A lone tryptophan is the only aromatic side chain in the target site, a patch of helices and loops on arsenate reductase from a Xanthomonadales bacterium. The binder is an antibody Fv. Every structure here is computed rather than measured, and each change in binding is a prediction drawn from the variant's modelled interface.

Target: MLTVYGIKQCDTCRKALKWLEAQGIDHRFHDFRVDGLSADLLQNWLGSPYAGKVVNRRSTTWRQLSDEQRQLEGAELVELLLERPTLIKRPVFTRDEIVAIGFKPAELAEL

Starting design: VH: EVQLVESGGGLVQPGGSLRLSCAASGFSFDEGSMSWVRQAPGKGLEWVATINFDGSAKYYLDSVKGRFTISRDSSKNTLYLQMNSLRAEDTAVYYCAPTGGRSQAYWGQGTLVTVSS VL: DIQMTQSPSSLSASVGDRVTITCKASQNIYSFLAWYQQKPGKAPKTLIYLASKLHTGVPSRFSGSGSGTDFTLTISSLQPEDFATYFCLQYSNSRWTFGQGTKVEIK

Backbone model:
């Protein structure tokens, strides 16, 4: 079962869900703001091969951070992401573990 | 496969300088932090320095701060450690290591720095 | 800085024994802890990352547990190739801290 994490209002998340429906791929959507976000989930993501891609460094939220906040890693980064989930690059695709970050149909088609 | 190859070690007199290099391949070099770790003969592992993904933040062991400079070159997938004002206690095998998820899984083979008069 | 207290500093064991090594962090590091094995003259090898995740190719007799401040590496049935020194590492921030190491010797 493929789980898609993101924010319901995000255009990229909406495009991804439409594409998955068109491909006939079973999935569920997990909205960070509606369905919750946990420290356990984030530390697993930051401990995965995708750790370097979890933070969206192009986001408006990123640009608003102090220099000190932009340098956080590990435990302090988990706490920052819980406070400001819009820093998380989305959508995040999982089958228990992350299999892709960001909507790239060519990469998703290989799943 | 992830590969990390350290080089640039050697014998140097106290007060001298060396520049270590770590050539990295098999992962996205510019997505995560990189660290240097050292091990003196017969001793445990000691963290030396960390540089974040774009080089905007650098962290140092207190005893090397002001003497060592960590840097990275994403175009060459290479991590550097410039070591100045070397002391006998800097004698060690130096390893580079990526930080974060998959990176905790990988170490280079190390490069030996000997500081002796 | 976060201090890591590793115990014991050494132990003697026989092939087939269950071996337990602990690390204690001076503050909450969540699960940002790794375990390494090192033999003389060799670079460290990763056994476990994120407290409990087994690195590819590591035998299932190795396991890690714990979170927060208290962490354990267990070898369920010690093998001849497991006589080595073991280290923990906290990587919950940019200033890494290693445990002092535990030398596992043949009895």
């Amino acid at each position: 079962m493929l789980t898609v994490y993101g924010i319901k209002q995000c255009d990229t998340c909406r495009k991804a869900l439409k594409w998955l429906e068109a491909q006939g791929i079973d999935h569920r959507f997990h909205d960070f703001r509606v369905d919750g976000l946990s420290a356990d989930l984030l530390q697993n993501w930051l401990g995965s091969p995708y750790a370097g891609k979890v933070v969206n460094r192009r986001s408006t939220t990123w640009r608003q951070l102090s220099d000190e906040q932009r340098q956080l890693e590990g435990a302090e980064l988990v706490e920052l992401l819980l406070e400001r989930p819009t820093l998380i690059k989305r959508p995040v695709f999982t089958r228990d573990e992350i299999v892709a970050i960001g909507f790239k149909p060519a990469e998703l088609a290989e799943l | 496969e992830v590969q990390l190859v350290e080089s640039g070690g050697g014998l140097v007199q106290p007060g001298g300088s060396l520049r270590l290099s770590c050539a990295a391949s098999g992962f996205s070099f510019d997505e995560g932090s990189m660290s240097w770790v050292r091990q003196a003969p017969g001793k445990g592992l000691e963290w030396v320095a960390t540089i974040n993904f774009d080089g905007s933040a650098k962290y140092y062991l207190d005893s090397v701060k002001g003497r060592f400079t960590i840097s990275r070159d994403s175009s060459k997938n290479t991590l550097y450690l410039q070591m100045n004002s070397l002391r006998a206690e800097d004698t060690a095998v130096y390893y580079c290591a990526p930080t974060g998820g998959r990176s905790q899984a990988y170490w280079g083979q190390g490069t030996l720095v000997t500081v002796s008069s | 800085d976060i201090q890591m207290t590793q115990s014991p500093s050494s132990l003697s064991a026989s092939v087939g024994d269950r071996v337990t090594i602990t690390c204690k962090a001076s503050q909450n590091i969540y699960s940002f802890l790794a375990w390494y094995q090192q033999k003389p003259g060799k670079a460290p090898k990763t056994l476990i990352y994120l407290a409990s995740k087994l690195h590819t190719g590591v035998p299932s007799r190795f396991s890690g547990s714990g979170s927060g401040t208290d962490f354990t590496l267990t070898i369920s049935s010690l093998q001849p190739e497991d006589f080595a020194t073991y280290f923990c590492l906290q990587y919950s921030n940019s200033r890494w801290t290693f445990g002092q190491g535990t030398k596992v010797e043949i009895k």

Binder residues are marked HC (heavy chain) or LC (light chain), and unmarked residues belong to the target. Numbering is sequential along each chain and follows no antibody scheme. Each trial edits the current lead, which at first is the starting design, and is compared with it.

## Trial 1

The edits are HC N52K/LC F32Y/LC S94N. HC N52 grazes E73, LC S94 hydrogen-bonds to it, and LC F32, in CDR-L1, lies against Q43, L46, G74, A75 and V78. The variant shows greatly reduced predicted binding and is dropped.

No reliable pose emerges. A tyrosine hydroxyl may fit poorly in the mostly nonpolar pocket around LC F32, but the two edits beside E73 could also be responsible.

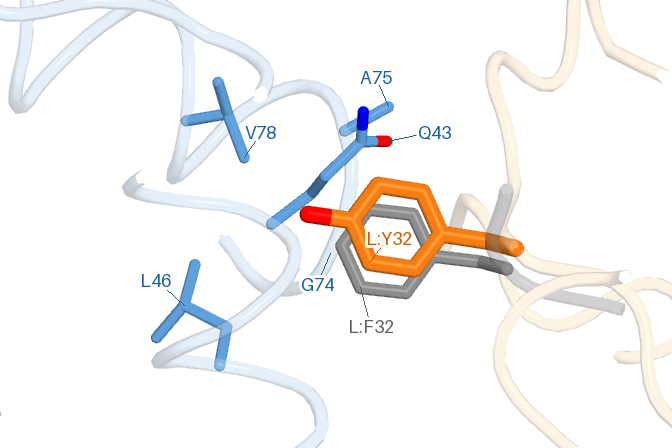
LC F32Y, laid onto the starting pose, with Q43, L46, G74, A75 and V78 (old side chain gray, new one orange, target residues blue). Throughout, dashed lines are the polar contacts of just the one model drawn; the text follows the consensus of the predictions, so the two can differ.

## Trial 2

LC Y30D replaces a CDR-L1 tyrosine that rests on A39, Q43 and A75 and hydrogen-bonds to E79. The variant is predicted to associate far less readily than the current lead.

Its placement is too uncertain to read contacts from. Aspartate likely fails to cover the surface the ring covers, and it would bring a negative charge toward E79.

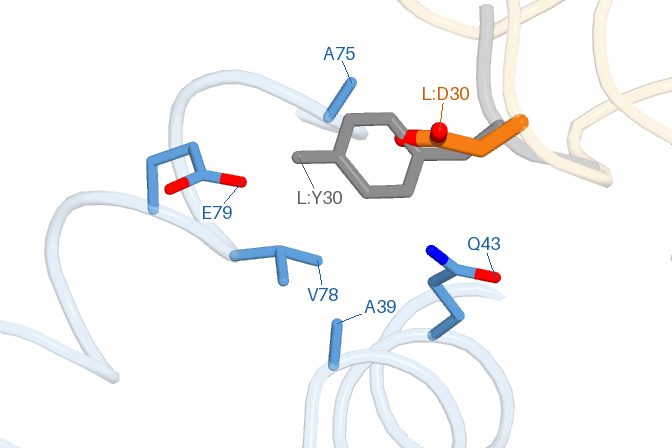
LC Y30D with target A39, Q43, A75, V78 and E79.

## Trial 3

LC F32Q changes only the phenylalanine seated among Q43, L46, G74, A75 and V78. If we introduce it, we see much looser predicted binding.

Again there is no dependable pose. A flexible, polar amide is probably a poor substitute for a flat hydrophobic ring against leucine, alanine and valine.

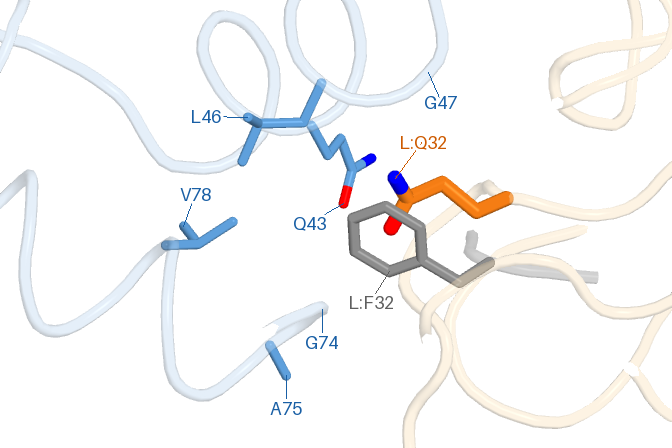
LC F32Q with target Q43, L46, G47, G74, A75 and V78.

## Trial 4

HC G100T/LC F32P/LC S92Q alters a CDR-H3 glycine that brushes L46, the same pocket phenylalanine, and a CDR-L3 serine whose backbone hydrogen-bonds to that of A75. The combination severely compromises predicted affinity.

The complex cannot be modelled with confidence. Losing the ring is a plausible cause, given trial 3, though proline and the replaced glycine may also distort their loops.

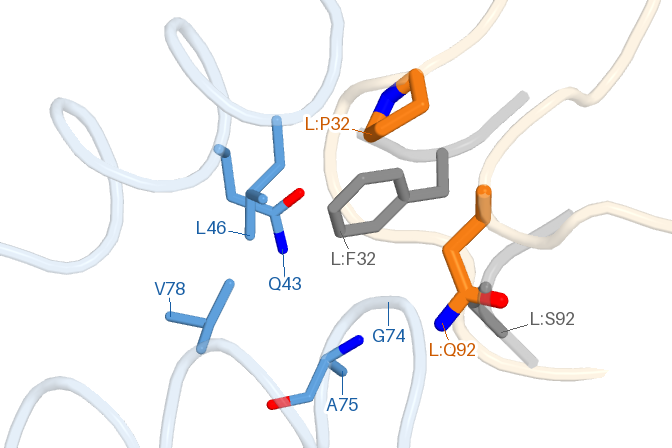
LC F32P/LC S92Q with target Q43, L46, G74, A75 and V78.

## Trial 5

In HC E31W/LC S31N, the CDR-H1 glutamate being replaced lies against G52 and K53, and the CDR-L1 serine has a backbone hydrogen bond to Q43. The variant shows sharply reduced binding in the model.

It finds no convincing pose. Tryptophan adds bulk and removes a negative charge beside K53, which may matter, but its effect cannot be separated from that of the asparagine.

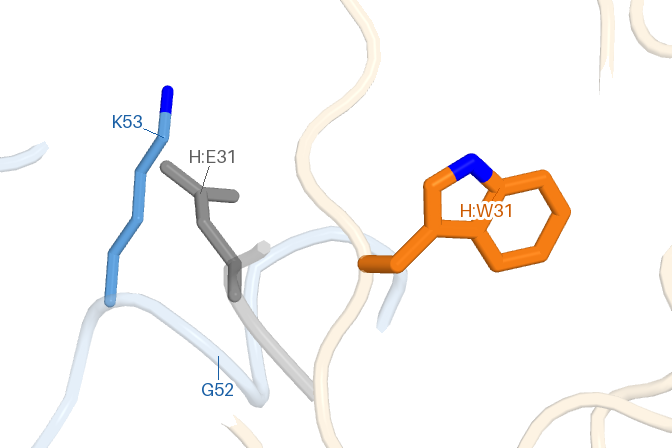
HC E31W, laid onto the starting pose, with target G52 and K53.

## Trial 6

HC E31L changes the glutamate next to G52 and K53 and nothing else. This variant is expected to associate much less readily than the current lead.

Here too the pose is unresolved. Leucine is roughly the size of glutamate, so the result suggests that the carboxylate is what counts, probably through its attraction to K53.

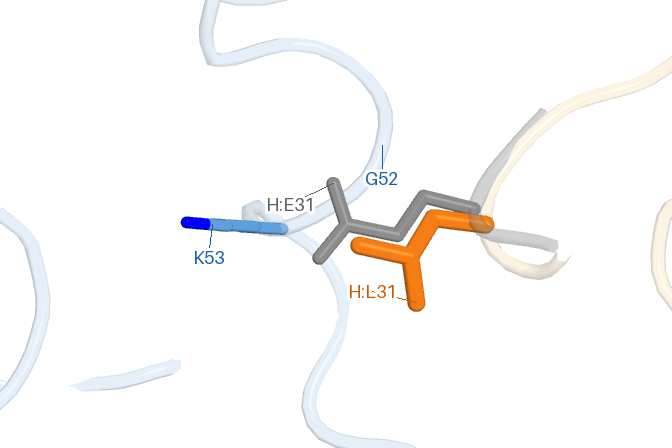
HC E31L, laid onto the starting pose, with target G52 and K53.

## Trial 7

HC R102S shortens a CDR-H3 arginine that leans on P49. With this edit we see tighter predicted binding, and the variant becomes the current lead.

The serine keeps the P49 contact and adds a backbone-to-backbone hydrogen bond with G47, while LC S31 gains another hydrogen bond to Q43. A small side chain likely lets CDR-H3 settle close enough to pair with the target's main chain.

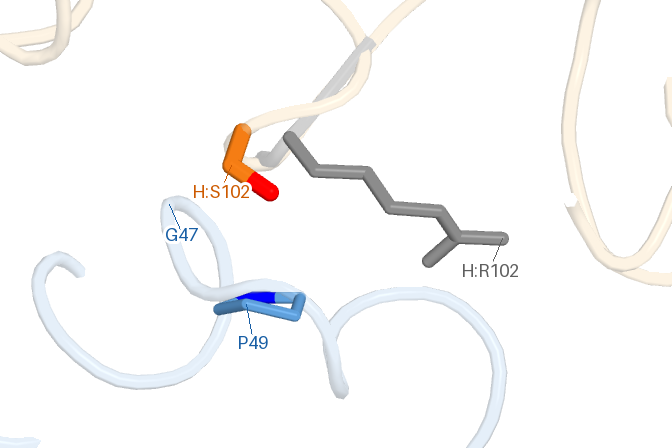
HC R102S with target G47 and P49.

## Trial 8

HC S28N/LC Y30W changes a CDR-H1 serine with no lasting target contact, along with the tyrosine that now covers A39, Q43, A75 and V78 and hydrogen-bonds to E79. The pair compromises predicted affinity and is not kept.

Tryptophan covers the same residues and touches E79 without the hydrogen bond, and HC N28 stays clear of the target. Elsewhere, HC E31 gains a backbone hydrogen bond to R57 and HC F53 reaches W62. The missing tyrosine hydroxyl is the likeliest cost, though it is not tested alone.

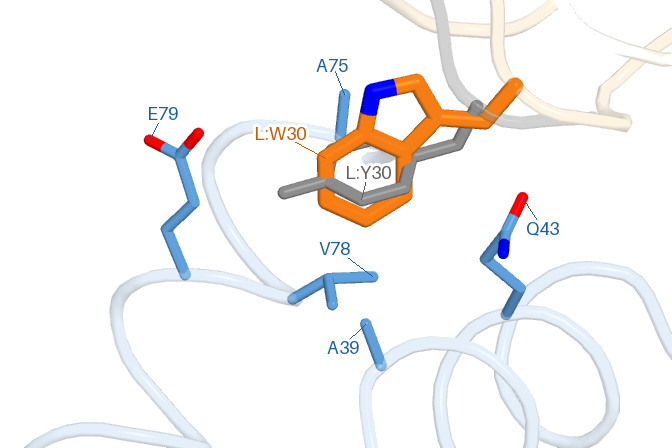
LC Y30W with target A39, Q43, A75, V78 and E79.

## Trial 9

The edits are HC E31Y/LC F32L/LC S92T. In the current lead, HC E31 forms a salt bridge with K53, LC F32 fills its pocket beside L46 and V78, and LC S92 pairs with the A75 backbone. The variant shows heavily reduced predicted binding.

No trustworthy pose results. Both the glutamate and the phenylalanine have proved sensitive to single edits, so either loss might be enough. We cannot tell whether leucine alone would serve in the pocket.

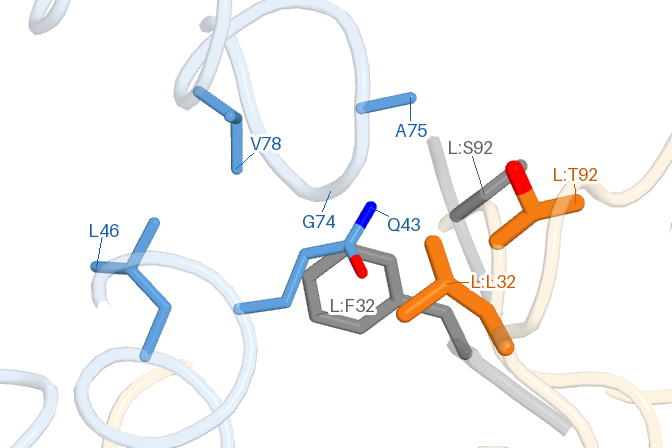
LC F32L/LC S92T with target Q43, L46, G74, A75 and V78.

## Trial 10

LC S92A removes the hydroxyl from the serine whose backbone bonds to A75. The variant is predicted to associate about as readily as the current lead, which stays in place.

Alanine makes the same backbone hydrogen bond. Because that contact runs through the main chain, the hydroxyl appears dispensable.

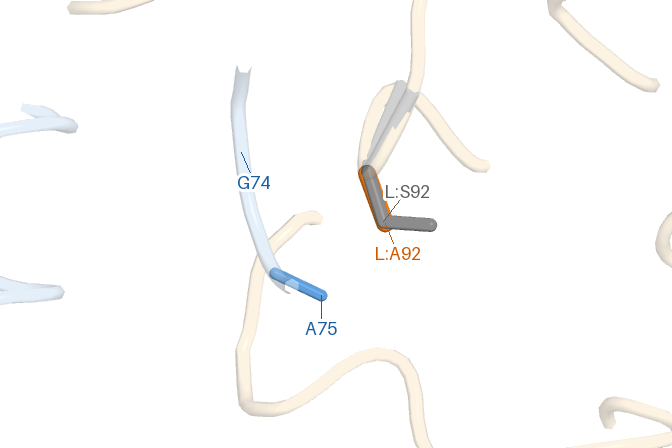
LC S92A with target G74 and A75.

## Trial 11

HC G32L/HC T99F/LC I29L involves three residues with little direct role so far. HC T99, in CDR-H3, skims E73, and the other two make no consistent target contact. If we introduce these edits, the model gives tighter binding, and all three carry forward.

HC F99 now lies against E73, while HC L32 grazes G52 and LC L29 grazes A75. Nearby, HC S102 adds a backbone bond with S48, HC E31 bonds to R57 through its backbone, and HC F53 meets W62. The larger heavy-chain residues may fill gaps and steady the loops, but no single edit can be credited.

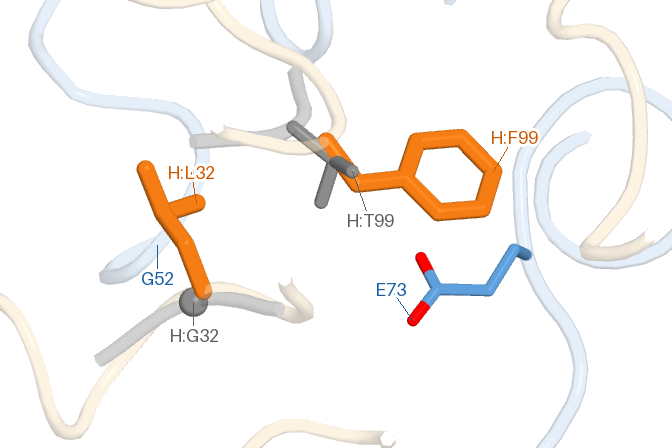
HC T99F/HC G32L with target G52 and E73.

## Trial 12

HC E31F/HC Q104T/LC S92A replaces the glutamate that contacts G52, K53 and R57, a CDR-H3 glutamine that stays off the target, and the serine paired with A75. The set badly compromises predicted affinity.

HC F31 touches K53 and bonds to the G52 backbone, but the salt bridge and the R57 bond are gone. So are the HC F53 contact with W62 and the HC G101 backbone bond with L46, although HC L32 reaches P49. LC A92 keeps its bond and HC T104 makes no steady contact. Since LC S92A was neutral on an earlier lead, the lost charge is the main suspect.

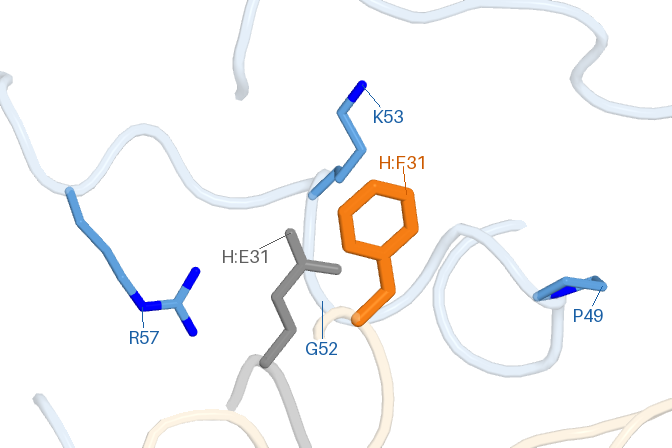
HC E31F with target P49, G52, K53 and R57.

## Trial 13

HC Y59R/HC F99Y changes a CDR-H2 tyrosine that hydrogen-bonds to Q71 and the phenylalanine resting on E73. The variant shows improved predicted binding and takes over as the current lead.

HC R59 lies against Q71 without the hydrogen bond, and HC Y99 still rests on E73. These contacts do not explain the gain. A positive charge and a hydroxyl may both suit the surroundings of acidic E73, but neither edit is tested alone.

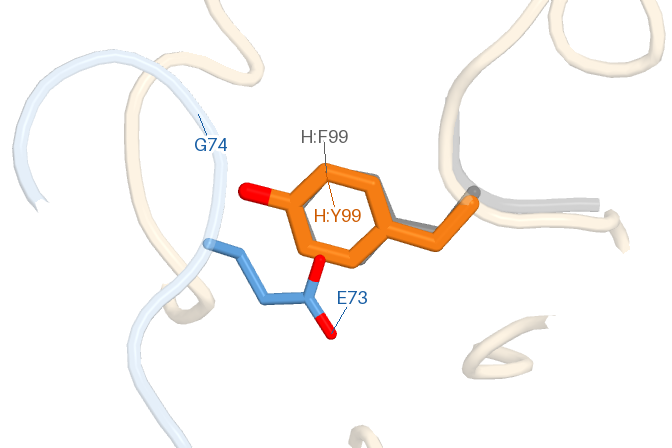
HC F99Y with target E73 and G74.

## Trial 14

In HC S28P/HC F53L/LC Y30D, the original serine brushes K53, the CDR-H2 phenylalanine sits against R57 and W62, and the tyrosine spans A39, Q43, A75, V78 and E79. The variant is computed to associate far less readily than the current lead.

There is no reliable pose. LC Y30D did the same by itself in trial 2, so we learn little about the heavy-chain edits.

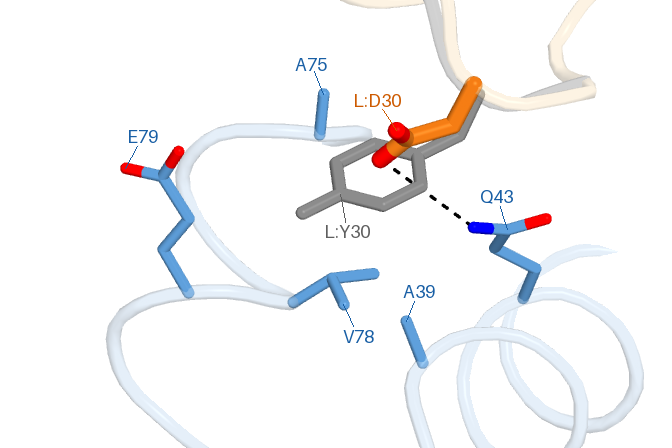
LC Y30D with target A39, Q43, A75, V78 and E79.

## Trial 15

LC Y30I/LC Y49M/LC S92Q replaces the tyrosine bonded to E79, a framework tyrosine that skims G47, and the serine paired with A75. With these edits we see much looser predicted binding.

LC I30 touches only A75, and LC M49 has no lasting contact. LC Q92 keeps the backbone bond and also packs against A75, and HC L32 reaches A51. However, LC S31 loses a hydrogen bond to Q43, LC F32 leaves L46, and LC L50 leaves G47. The light chain seems to loosen along this helix, plausibly because isoleucine lacks the tyrosine's reach, though the other edits may contribute.

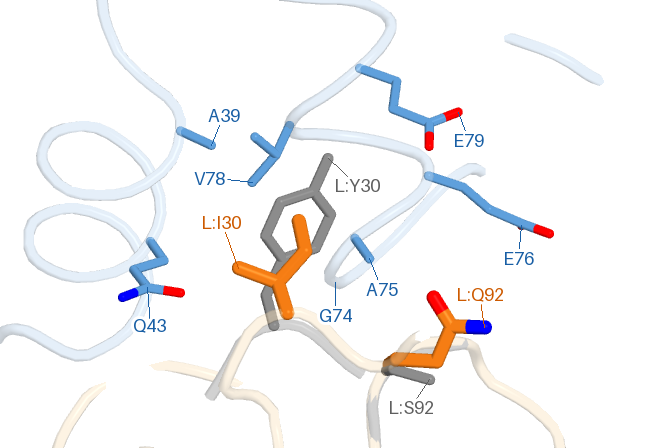
LC Y30I/LC S92Q with target A39, Q43, G74, A75, E76, V78 and E79.

## Trial 16

LC N28Y enlarges a CDR-L1 asparagine that only grazes A75. The edit spares predicted affinity without improving it, so it is not kept.

The tyrosine makes the same glancing contact, suggesting that this position lies too far out for a ring to help.

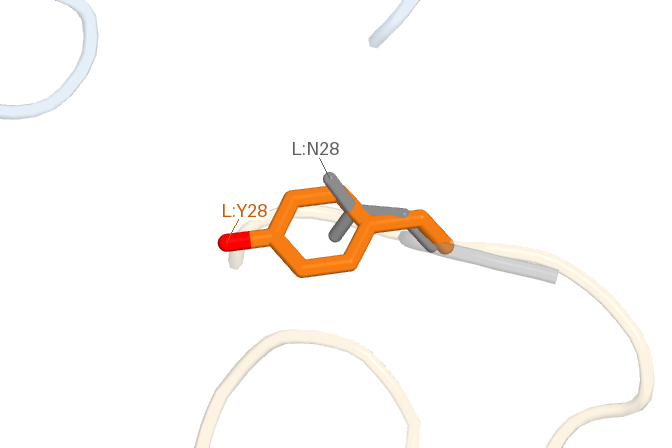
LC N28Y, with no target residue close enough to be drawn.

## The resulting design

The best design overall comes from trial 13 and differs from the start by HC G32L/HC Y59R/HC T99Y/HC R102S/LC I29L. Its modelled interface is confident, and it is predicted to bind far better than the starting design.

Final design: VH: EVQLVESGGGLVQPGGSLRLSCAASGFSFDELSMSWVRQAPGKGLEWVATINFDGSAKRYLDSVKGRFTISRDSSKNTLYLQMNSLRAEDTAVYYCAPYGGSSQAYWGQGTLVTVSS VL: DIQMTQSPSSLSASVGDRVTITCKASQNLYSFLAWYQQKPGKAPKTLIYLASKLHTGVPSRFSGSGSGTDFTLTISSLQPEDFATYFCLQYSNSRWTFGQGTKVEIK

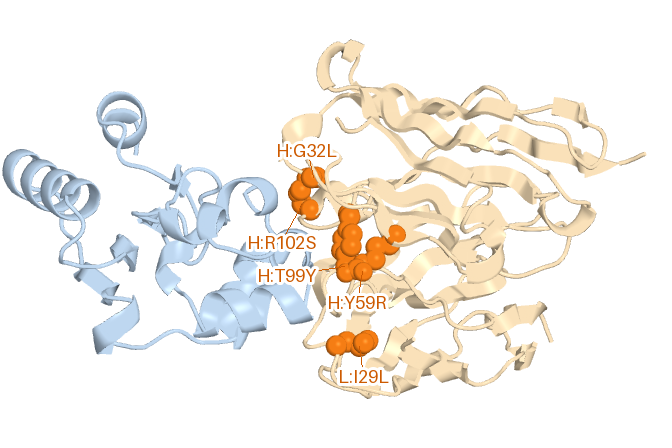
The whole final complex, with the target pale blue, the binder pale orange and the side chains that differ from the start as orange spheres.

## What the target wants

The predictions favor keeping three side chains. LC F32 supplies a nonpolar ring for the pocket formed by Q43, L46, G74, A75 and V78. LC Y30 covers the neighboring helical surface and offers its hydroxyl to E79. HC E31 places a negative charge against K53. Every variant that replaces one of these fares worse, though many carry other edits too.

Around them, the models favor a small residue at HC 102, where serine lets CDR-H3 pair with the backbone of G47 and S48. An aromatic ring at HC 99 against E73, arginine at HC 59 beside Q71, and leucines at HC 32 and LC 29 are supported only in combination. LC 92 binds through its backbone and accepts serine or alanine, and LC 28 tolerates tyrosine without benefit.

The changes to avoid, on these predictions, are an acid facing E79, a polar substitute for the pocket phenylalanine, and a hydrophobic residue in place of the glutamate that meets K53.